Biochemist: Which surface of the target does the antibody cover?

Structural biologist: Mostly β-strands and adjoining loops of CsrA, a bacterial translational regulator. All structures and binding changes here are computed, with none measured at the bench.

Biochemist: The target sequence is: MLVITRREGEEVVIGDPKNPIGVVRIASVKGERVRIAFDFPREIEIHRREIADQIIIELDESPAVIGEIKPATAH

The starting antibody Fv, numbered sequentially along each chain, is: VH: QVQLQQPGAELVKPGASVKLSCKASGYDFTLYFMHWVKQRPGHGLEWIGEIFPLIGYTNYNEKIQKKATLTADKSSSTAFMQLSSLTSEDSAVYYCARDTGDHTDNVWGAGTTVTVSS VL: DILLTQSPAILSVSPGERVSFSCRASQSVSSSLHWYQQRTNGSPRLLIKYASQLVSGIPSRFSGSGSGTDFTLSINSVESEDIANYYCQQDYDDISTFGSGTKLEIK

What does heavy-chain p.Leu31Ile do in CDR-H1?

Structural biologist: It is predicted to strengthen binding, and this candidate becomes the current lead. The starting antibody has no reliable placement, whereas now the isoleucine rests against target Arg25. Its branched shape may suit the arginine's hydrocarbon stem.

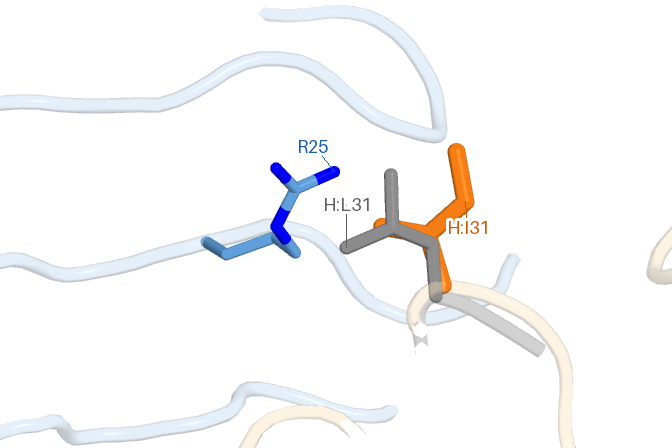
Heavy-chain p.Leu31Ile beside Arg25, with the old side chain gray, the new one orange and target residues blue. Dashes in these pictures mark polar contacts in a single prediction; the text counts only contacts that most of the models share.

Biochemist: How about light-chain p.Asp91Tyr, in CDR-L3?

Structural biologist: Computed binding drops sharply against the current lead. The aspartate makes a salt bridge with target Lys30 and a hydrogen bond from its backbone to target Arg33. With tyrosine, the complex has no dependable arrangement.

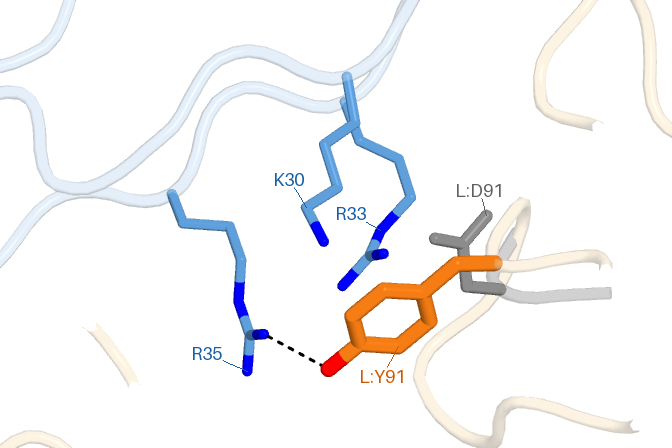
Light-chain p.Asp91Tyr with target Lys30, Arg33 and Arg35.

Biochemist: And something smaller, light-chain p.Asp91Ser?

Structural biologist: That also ranks far worse, again with uncertain docking. Since large and small neutral residues both suffer, the missing negative charge is the likelier cause. Light-chain Asp91 stays.

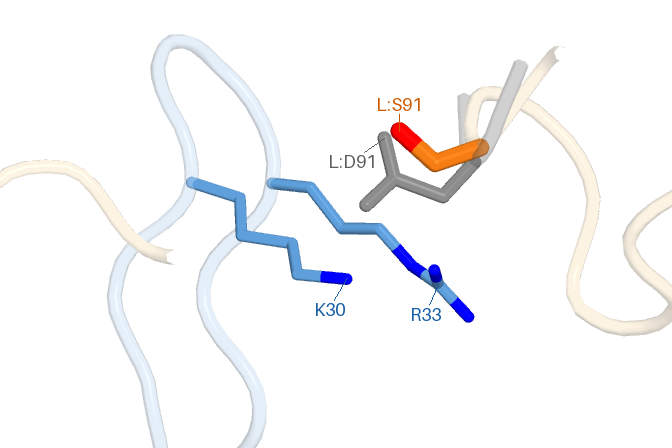
Light-chain p.Asp91Ser with target Lys30 and Arg33.

Biochemist: What happens with heavy-chain p.Thr100Gly, in CDR-H3?

Structural biologist: Computed binding rises greatly, making this the current lead. The threonine has no consistent target contact, and glycine only grazes target Glu8. Contacts hardly explain the gain; perhaps glycine lets the loop bend into a better fit.

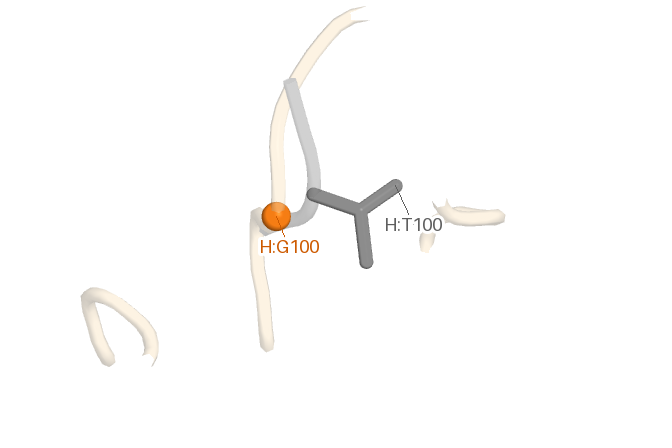
Heavy-chain p.Thr100Gly, with no target residue near enough to draw.

Biochemist: Suppose heavy-chain p.Tyr57Asp comes with light-chain p.Tyr50Lys?

Structural biologist: The pair ranks far worse. The heavy-chain replacement, in CDR-H2, loses a faint contact with target Arg35. The light-chain one, in CDR-L2, trades a ring lying against target Lys30 for a lysine skimming target Gly31. Heavy-chain Phe33 also leaves target Ala27. Like charges may repel, but neither replacement can be singled out.

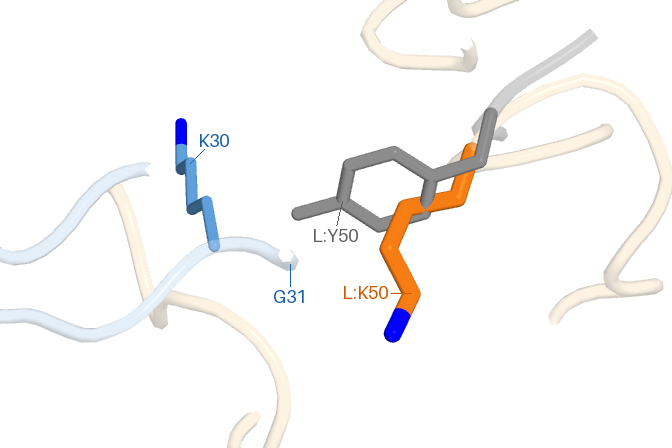
Light-chain p.Tyr50Lys with target Lys30 and Gly31.

Biochemist: What about heavy-chain p.Glu50Tyr and p.Ile55Asn, both in CDR-H2?

Structural biologist: Together they are predicted to weaken binding severely. In the current lead, the glutamate pairs with target Arg35 and the isoleucine sits against target Ala37 and Asp39. Without them the antibody cannot be placed with confidence, and either loss could be responsible.

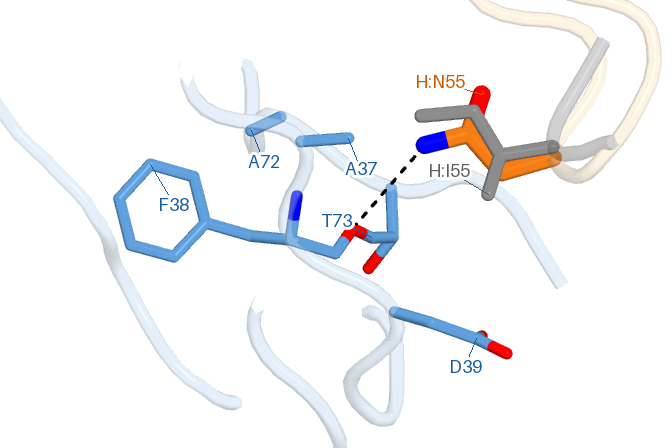
Heavy-chain p.Ile55Asn with target Ala37, Phe38, Asp39, Ala72 and Thr73.

Biochemist: How does heavy-chain p.Asp99Leu fare in CDR-H3?

Structural biologist: It ranks far worse. This aspartate supplies another salt bridge to target Lys30, and with leucine the pose becomes unreliable. That lysine seems to favor acidic partners from both chains.

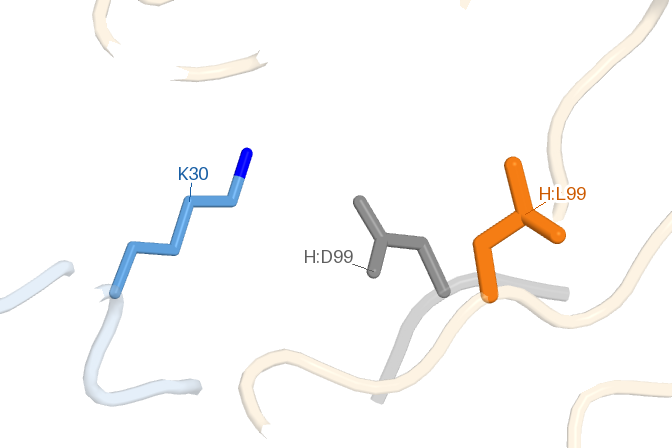
Heavy-chain p.Asp99Leu with target Lys30.

Biochemist: And heavy-chain p.Gly101Ser, in the same loop?

Structural biologist: Computed binding falls steeply. Glycine lightly touches target Glu8, Ser28, Val29 and Lys30, while serine hydrogen-bonds to Glu8. Heavy-chain His103 gains contact with target Lys30, and light-chain Asp91 a salt bridge to target Arg33. However, heavy-chain Asp102 loses its hold on target Val29 and Lys30, and heavy-chain Phe33 leaves target Ala27. In this setting, the shift apparently costs more than it earns.

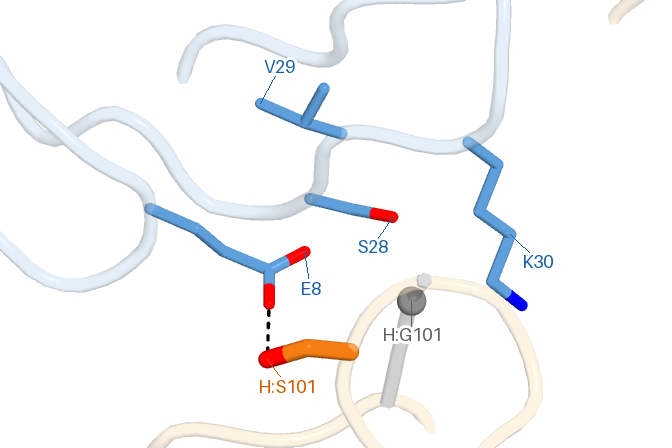
Heavy-chain p.Gly101Ser with target Glu8, Ser28, Val29 and Lys30.

Biochemist: What of heavy-chain p.Asp99Asn with light-chain p.Asp94Glu?

Structural biologist: That candidate ranks far worse. Neutral asparagine merely brushes target Lys30. In CDR-L3, the aspartate forms salt bridges with target Arg33, Arg35 and Arg48, but the longer glutamate keeps only the last. Heavy-chain Thr104 gains a hydrogen bond to target Glu8, yet the lost charge pairs probably matter more.

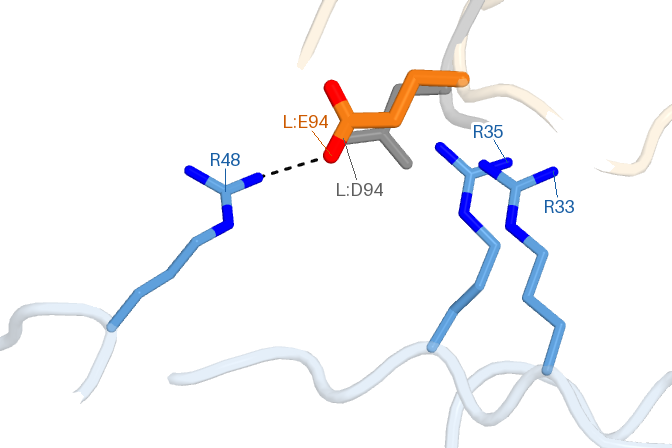
Light-chain p.Asp94Glu with target Arg33, Arg35 and Arg48.

Biochemist: What does heavy-chain p.Asp102Leu do in CDR-H3?

Structural biologist: It is predicted to weaken binding. The aspartate lies against target Val29 and Lys30, shares a backbone-to-backbone hydrogen bond with Val29, and bonds to the target's Gly31 backbone. Leucine keeps the Val29 contacts and adds a backbone bond to target Glu8, but loses Lys30 and Gly31.

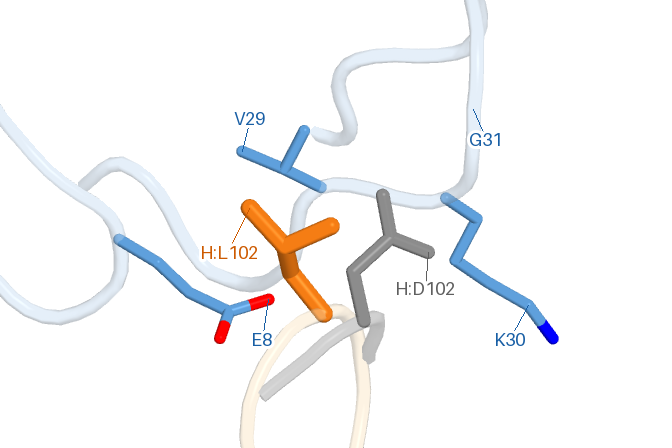
Heavy-chain p.Asp102Leu with target Glu8, Val29, Lys30 and Gly31.

Biochemist: And heavy-chain p.Phe52Ser, in CDR-H2?

Structural biologist: Computed binding goes far down. The ring covers target Arg25, Ala27 and Ala37, and serine leaves the docking unresolved. Small alanines presumably offer a flat patch that needs a broad hydrophobic partner.

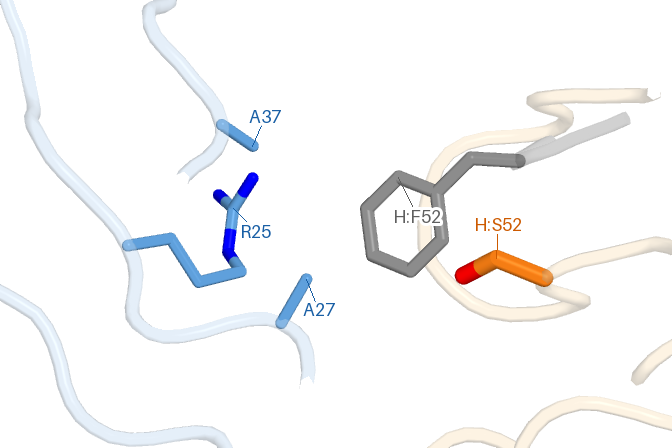
Heavy-chain p.Phe52Ser with target Arg25, Ala27 and Ala37.

Biochemist: How does heavy-chain p.Asp102His compare?

Structural biologist: It ranks worse than the current lead. Histidine gives up the contacts with target Val29, Lys30 and Gly31, making just a backbone bond to target Glu8. Taken with leucine, this suggests a short acidic side chain suits that turn.

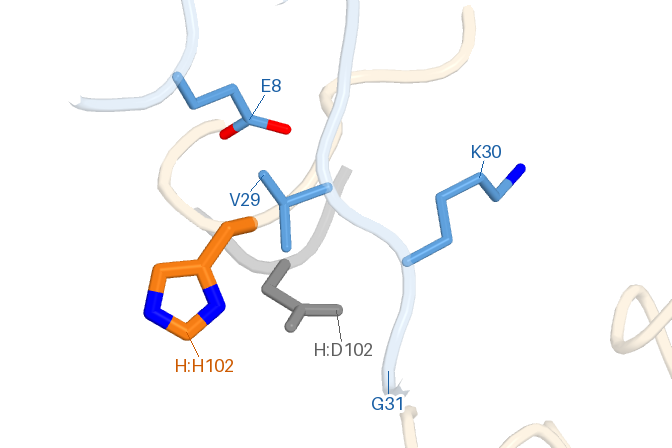
Heavy-chain p.Asp102His with target Glu8, Val29, Lys30 and Gly31.

Biochemist: What about heavy-chain p.Leu54Thr, in CDR-H2?

Structural biologist: Predicted binding weakens. Leucine leans on target Arg25, while threonine finds no lasting partner, probably being too short. A new hydrogen bond from heavy-chain Thr104 to target Glu8 does not compensate.

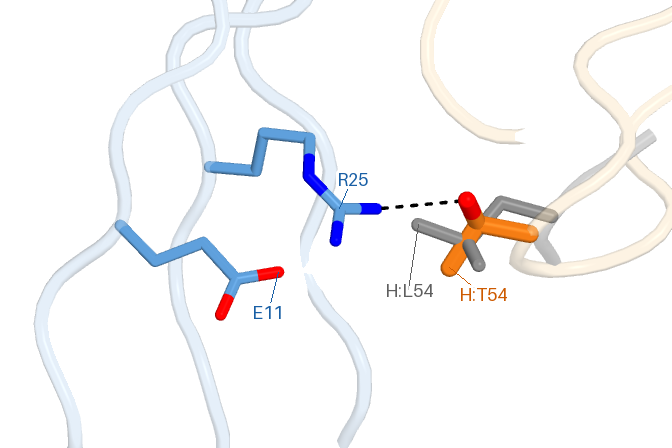
Heavy-chain p.Leu54Thr with target Glu11 and Arg25.

Biochemist: And heavy-chain p.Phe52Met alongside light-chain p.Tyr50Arg?

Structural biologist: The combination ranks worse. Methionine only skims target Arg25, Ala27 and Ala37, where phenylalanine sits snugly. Arginine keeps the tyrosine's contact with target Lys30, bonds to its backbone and reaches target Gly31. Losing the heavy-chain ring is a plausible cause, though the effects are not separated.

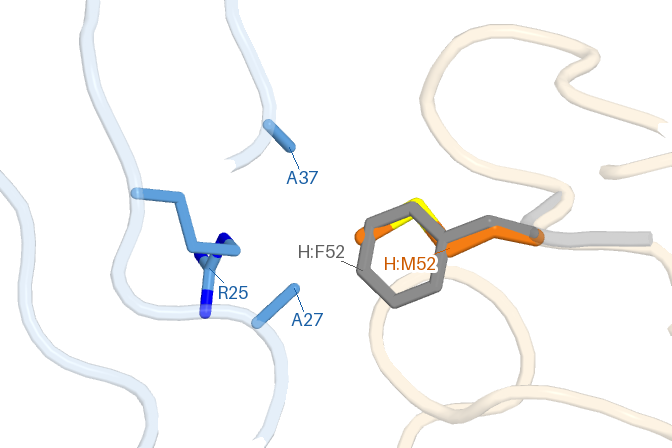
Heavy-chain p.Phe52Met with target Arg25, Ala27 and Ala37.

Biochemist: What if heavy-chain p.Gly101Ser is paired with light-chain p.His34Glu, in CDR-L1?

Structural biologist: Computed binding goes up, and both enter the current lead. Serine again replaces glycine's light contacts with a hydrogen bond to target Glu8. The glutamate just reaches target Lys30, where histidine has no stable contact. Light-chain Tyr50 gains a bond to the target's Glu32 backbone, while light-chain Asp93 and Asp94 let go of target Arg33. Serine alone ranks far worse, so the glutamate makes the difference here, perhaps through added negative charge near the lysine. Its effect without serine is unknown.

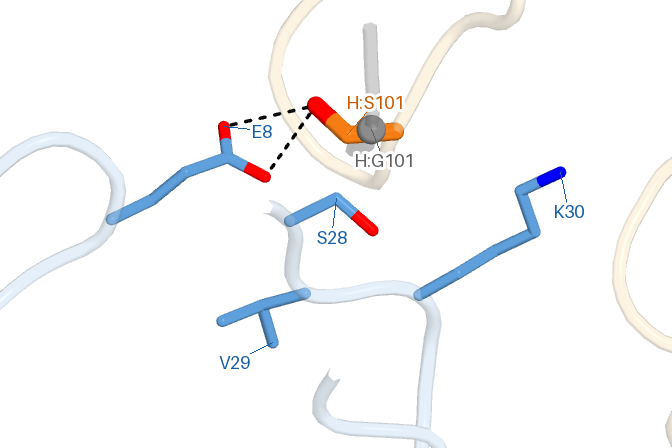
Heavy-chain p.Gly101Ser with target Glu8, Ser28, Val29 and Lys30.

Biochemist: How about heavy-chain p.Phe52Trp with light-chain p.Asp93Lys?

Structural biologist: They are predicted to weaken binding. Tryptophan adds target Arg25 to the Ala27 and Ala37 contacts, and heavy-chain Asp102 settles against target Val29. But heavy-chain Ile31 loses target Arg25, and heavy-chain Ile55 loses target Asp39. Neither residue at light-chain position 93 engages the target consistently. Crowding by the larger ring or the charge reversal could be at fault.

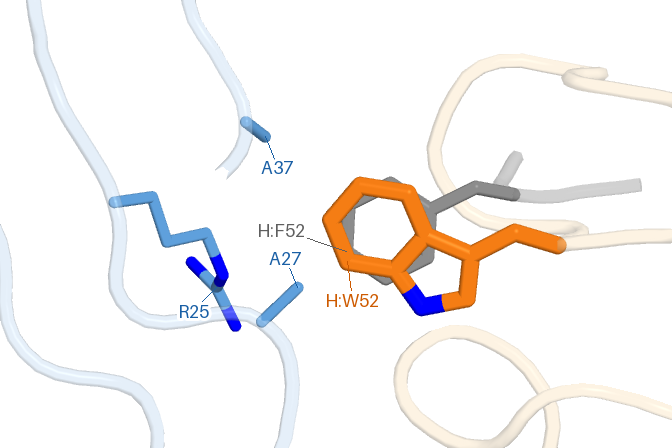
Heavy-chain p.Phe52Trp with target Arg25, Ala27 and Ala37.

Biochemist: And heavy-chain p.His103Arg, in CDR-H3?

Structural biologist: It ranks about the same, so histidine stays. Histidine grazes target Glu8, and arginine grazes target Arg7 as well, without forming a salt bridge.

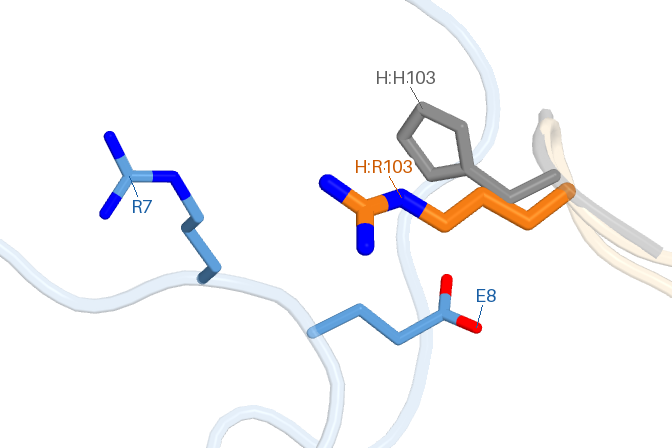
Heavy-chain p.His103Arg with target Arg7 and Glu8.

Biochemist: What does heavy-chain p.Asn106Thr do in that loop?

Structural biologist: Computed binding is essentially unchanged, and asparagine stays. Neither side chain holds the target. Heavy-chain Phe52, Asp102 and His103 gain contacts with target Arg25, Val29 and Glu8, respectively, to no evident benefit.

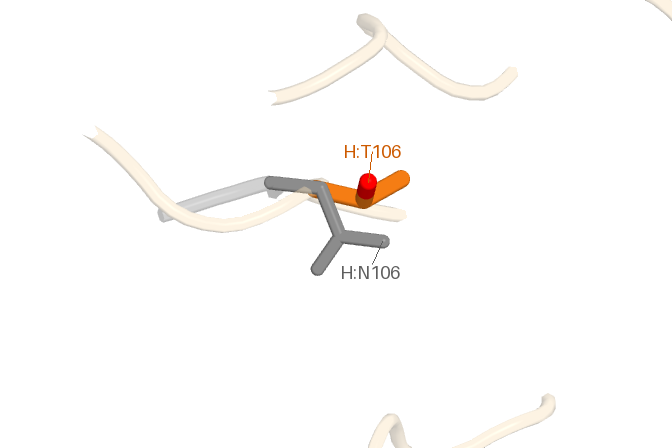
Heavy-chain p.Asn106Thr, with no target residue near enough to draw.

Biochemist: Which design comes out best overall?

Structural biologist: The one carrying heavy-chain p.Leu31Ile, p.Thr100Gly and p.Gly101Ser with light-chain p.His34Glu. It ranks far better than the start, with moderate confidence in its predicted interface.

Its sequence is: VH: QVQLQQPGAELVKPGASVKLSCKASGYDFTIYFMHWVKQRPGHGLEWIGEIFPLIGYTNYNEKIQKKATLTADKSSSTAFMQLSSLTSEDSAVYYCARDGSDHTDNVWGAGTTVTVSS VL: DILLTQSPAILSVSPGERVSFSCRASQSVSSSLEWYQQRTNGSPRLLIKYASQLVSGIPSRFSGSGSGTDFTLSINSVESEDIANYYCQQDYDDISTFGSGTKLEIK

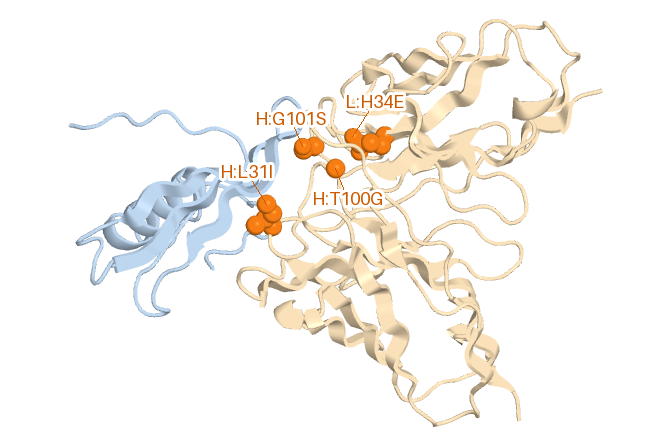
The final complex, with the target pale blue, the antibody pale orange and changed side chains as orange spheres.

Biochemist: So what does this target want from a binder?

Structural biologist: The predictions favor acids facing its basic residues: heavy-chain Asp99 and light-chain Asp91 at target Lys30, heavy-chain Glu50 at target Arg35, and light-chain Asp94 at target Arg48. They favor hydrophobic cover over target Arg25, Ala27, Ala37 and Asp39, from heavy-chain Ile31, Phe33, Phe52, Leu54 and Ile55. Along target Val29 to Glu32, heavy-chain Asp102 and light-chain Tyr50 bond to the backbone.

Glycine is preferred at heavy-chain position 100, and heavy-chain Ser101 is favored only in the company of light-chain Glu34. The predictions argue against neutralizing the acids around target Lys30, shrinking heavy-chain Phe52 or Leu54, or trusting a new hydrogen bond that comes at the expense of neighboring contacts.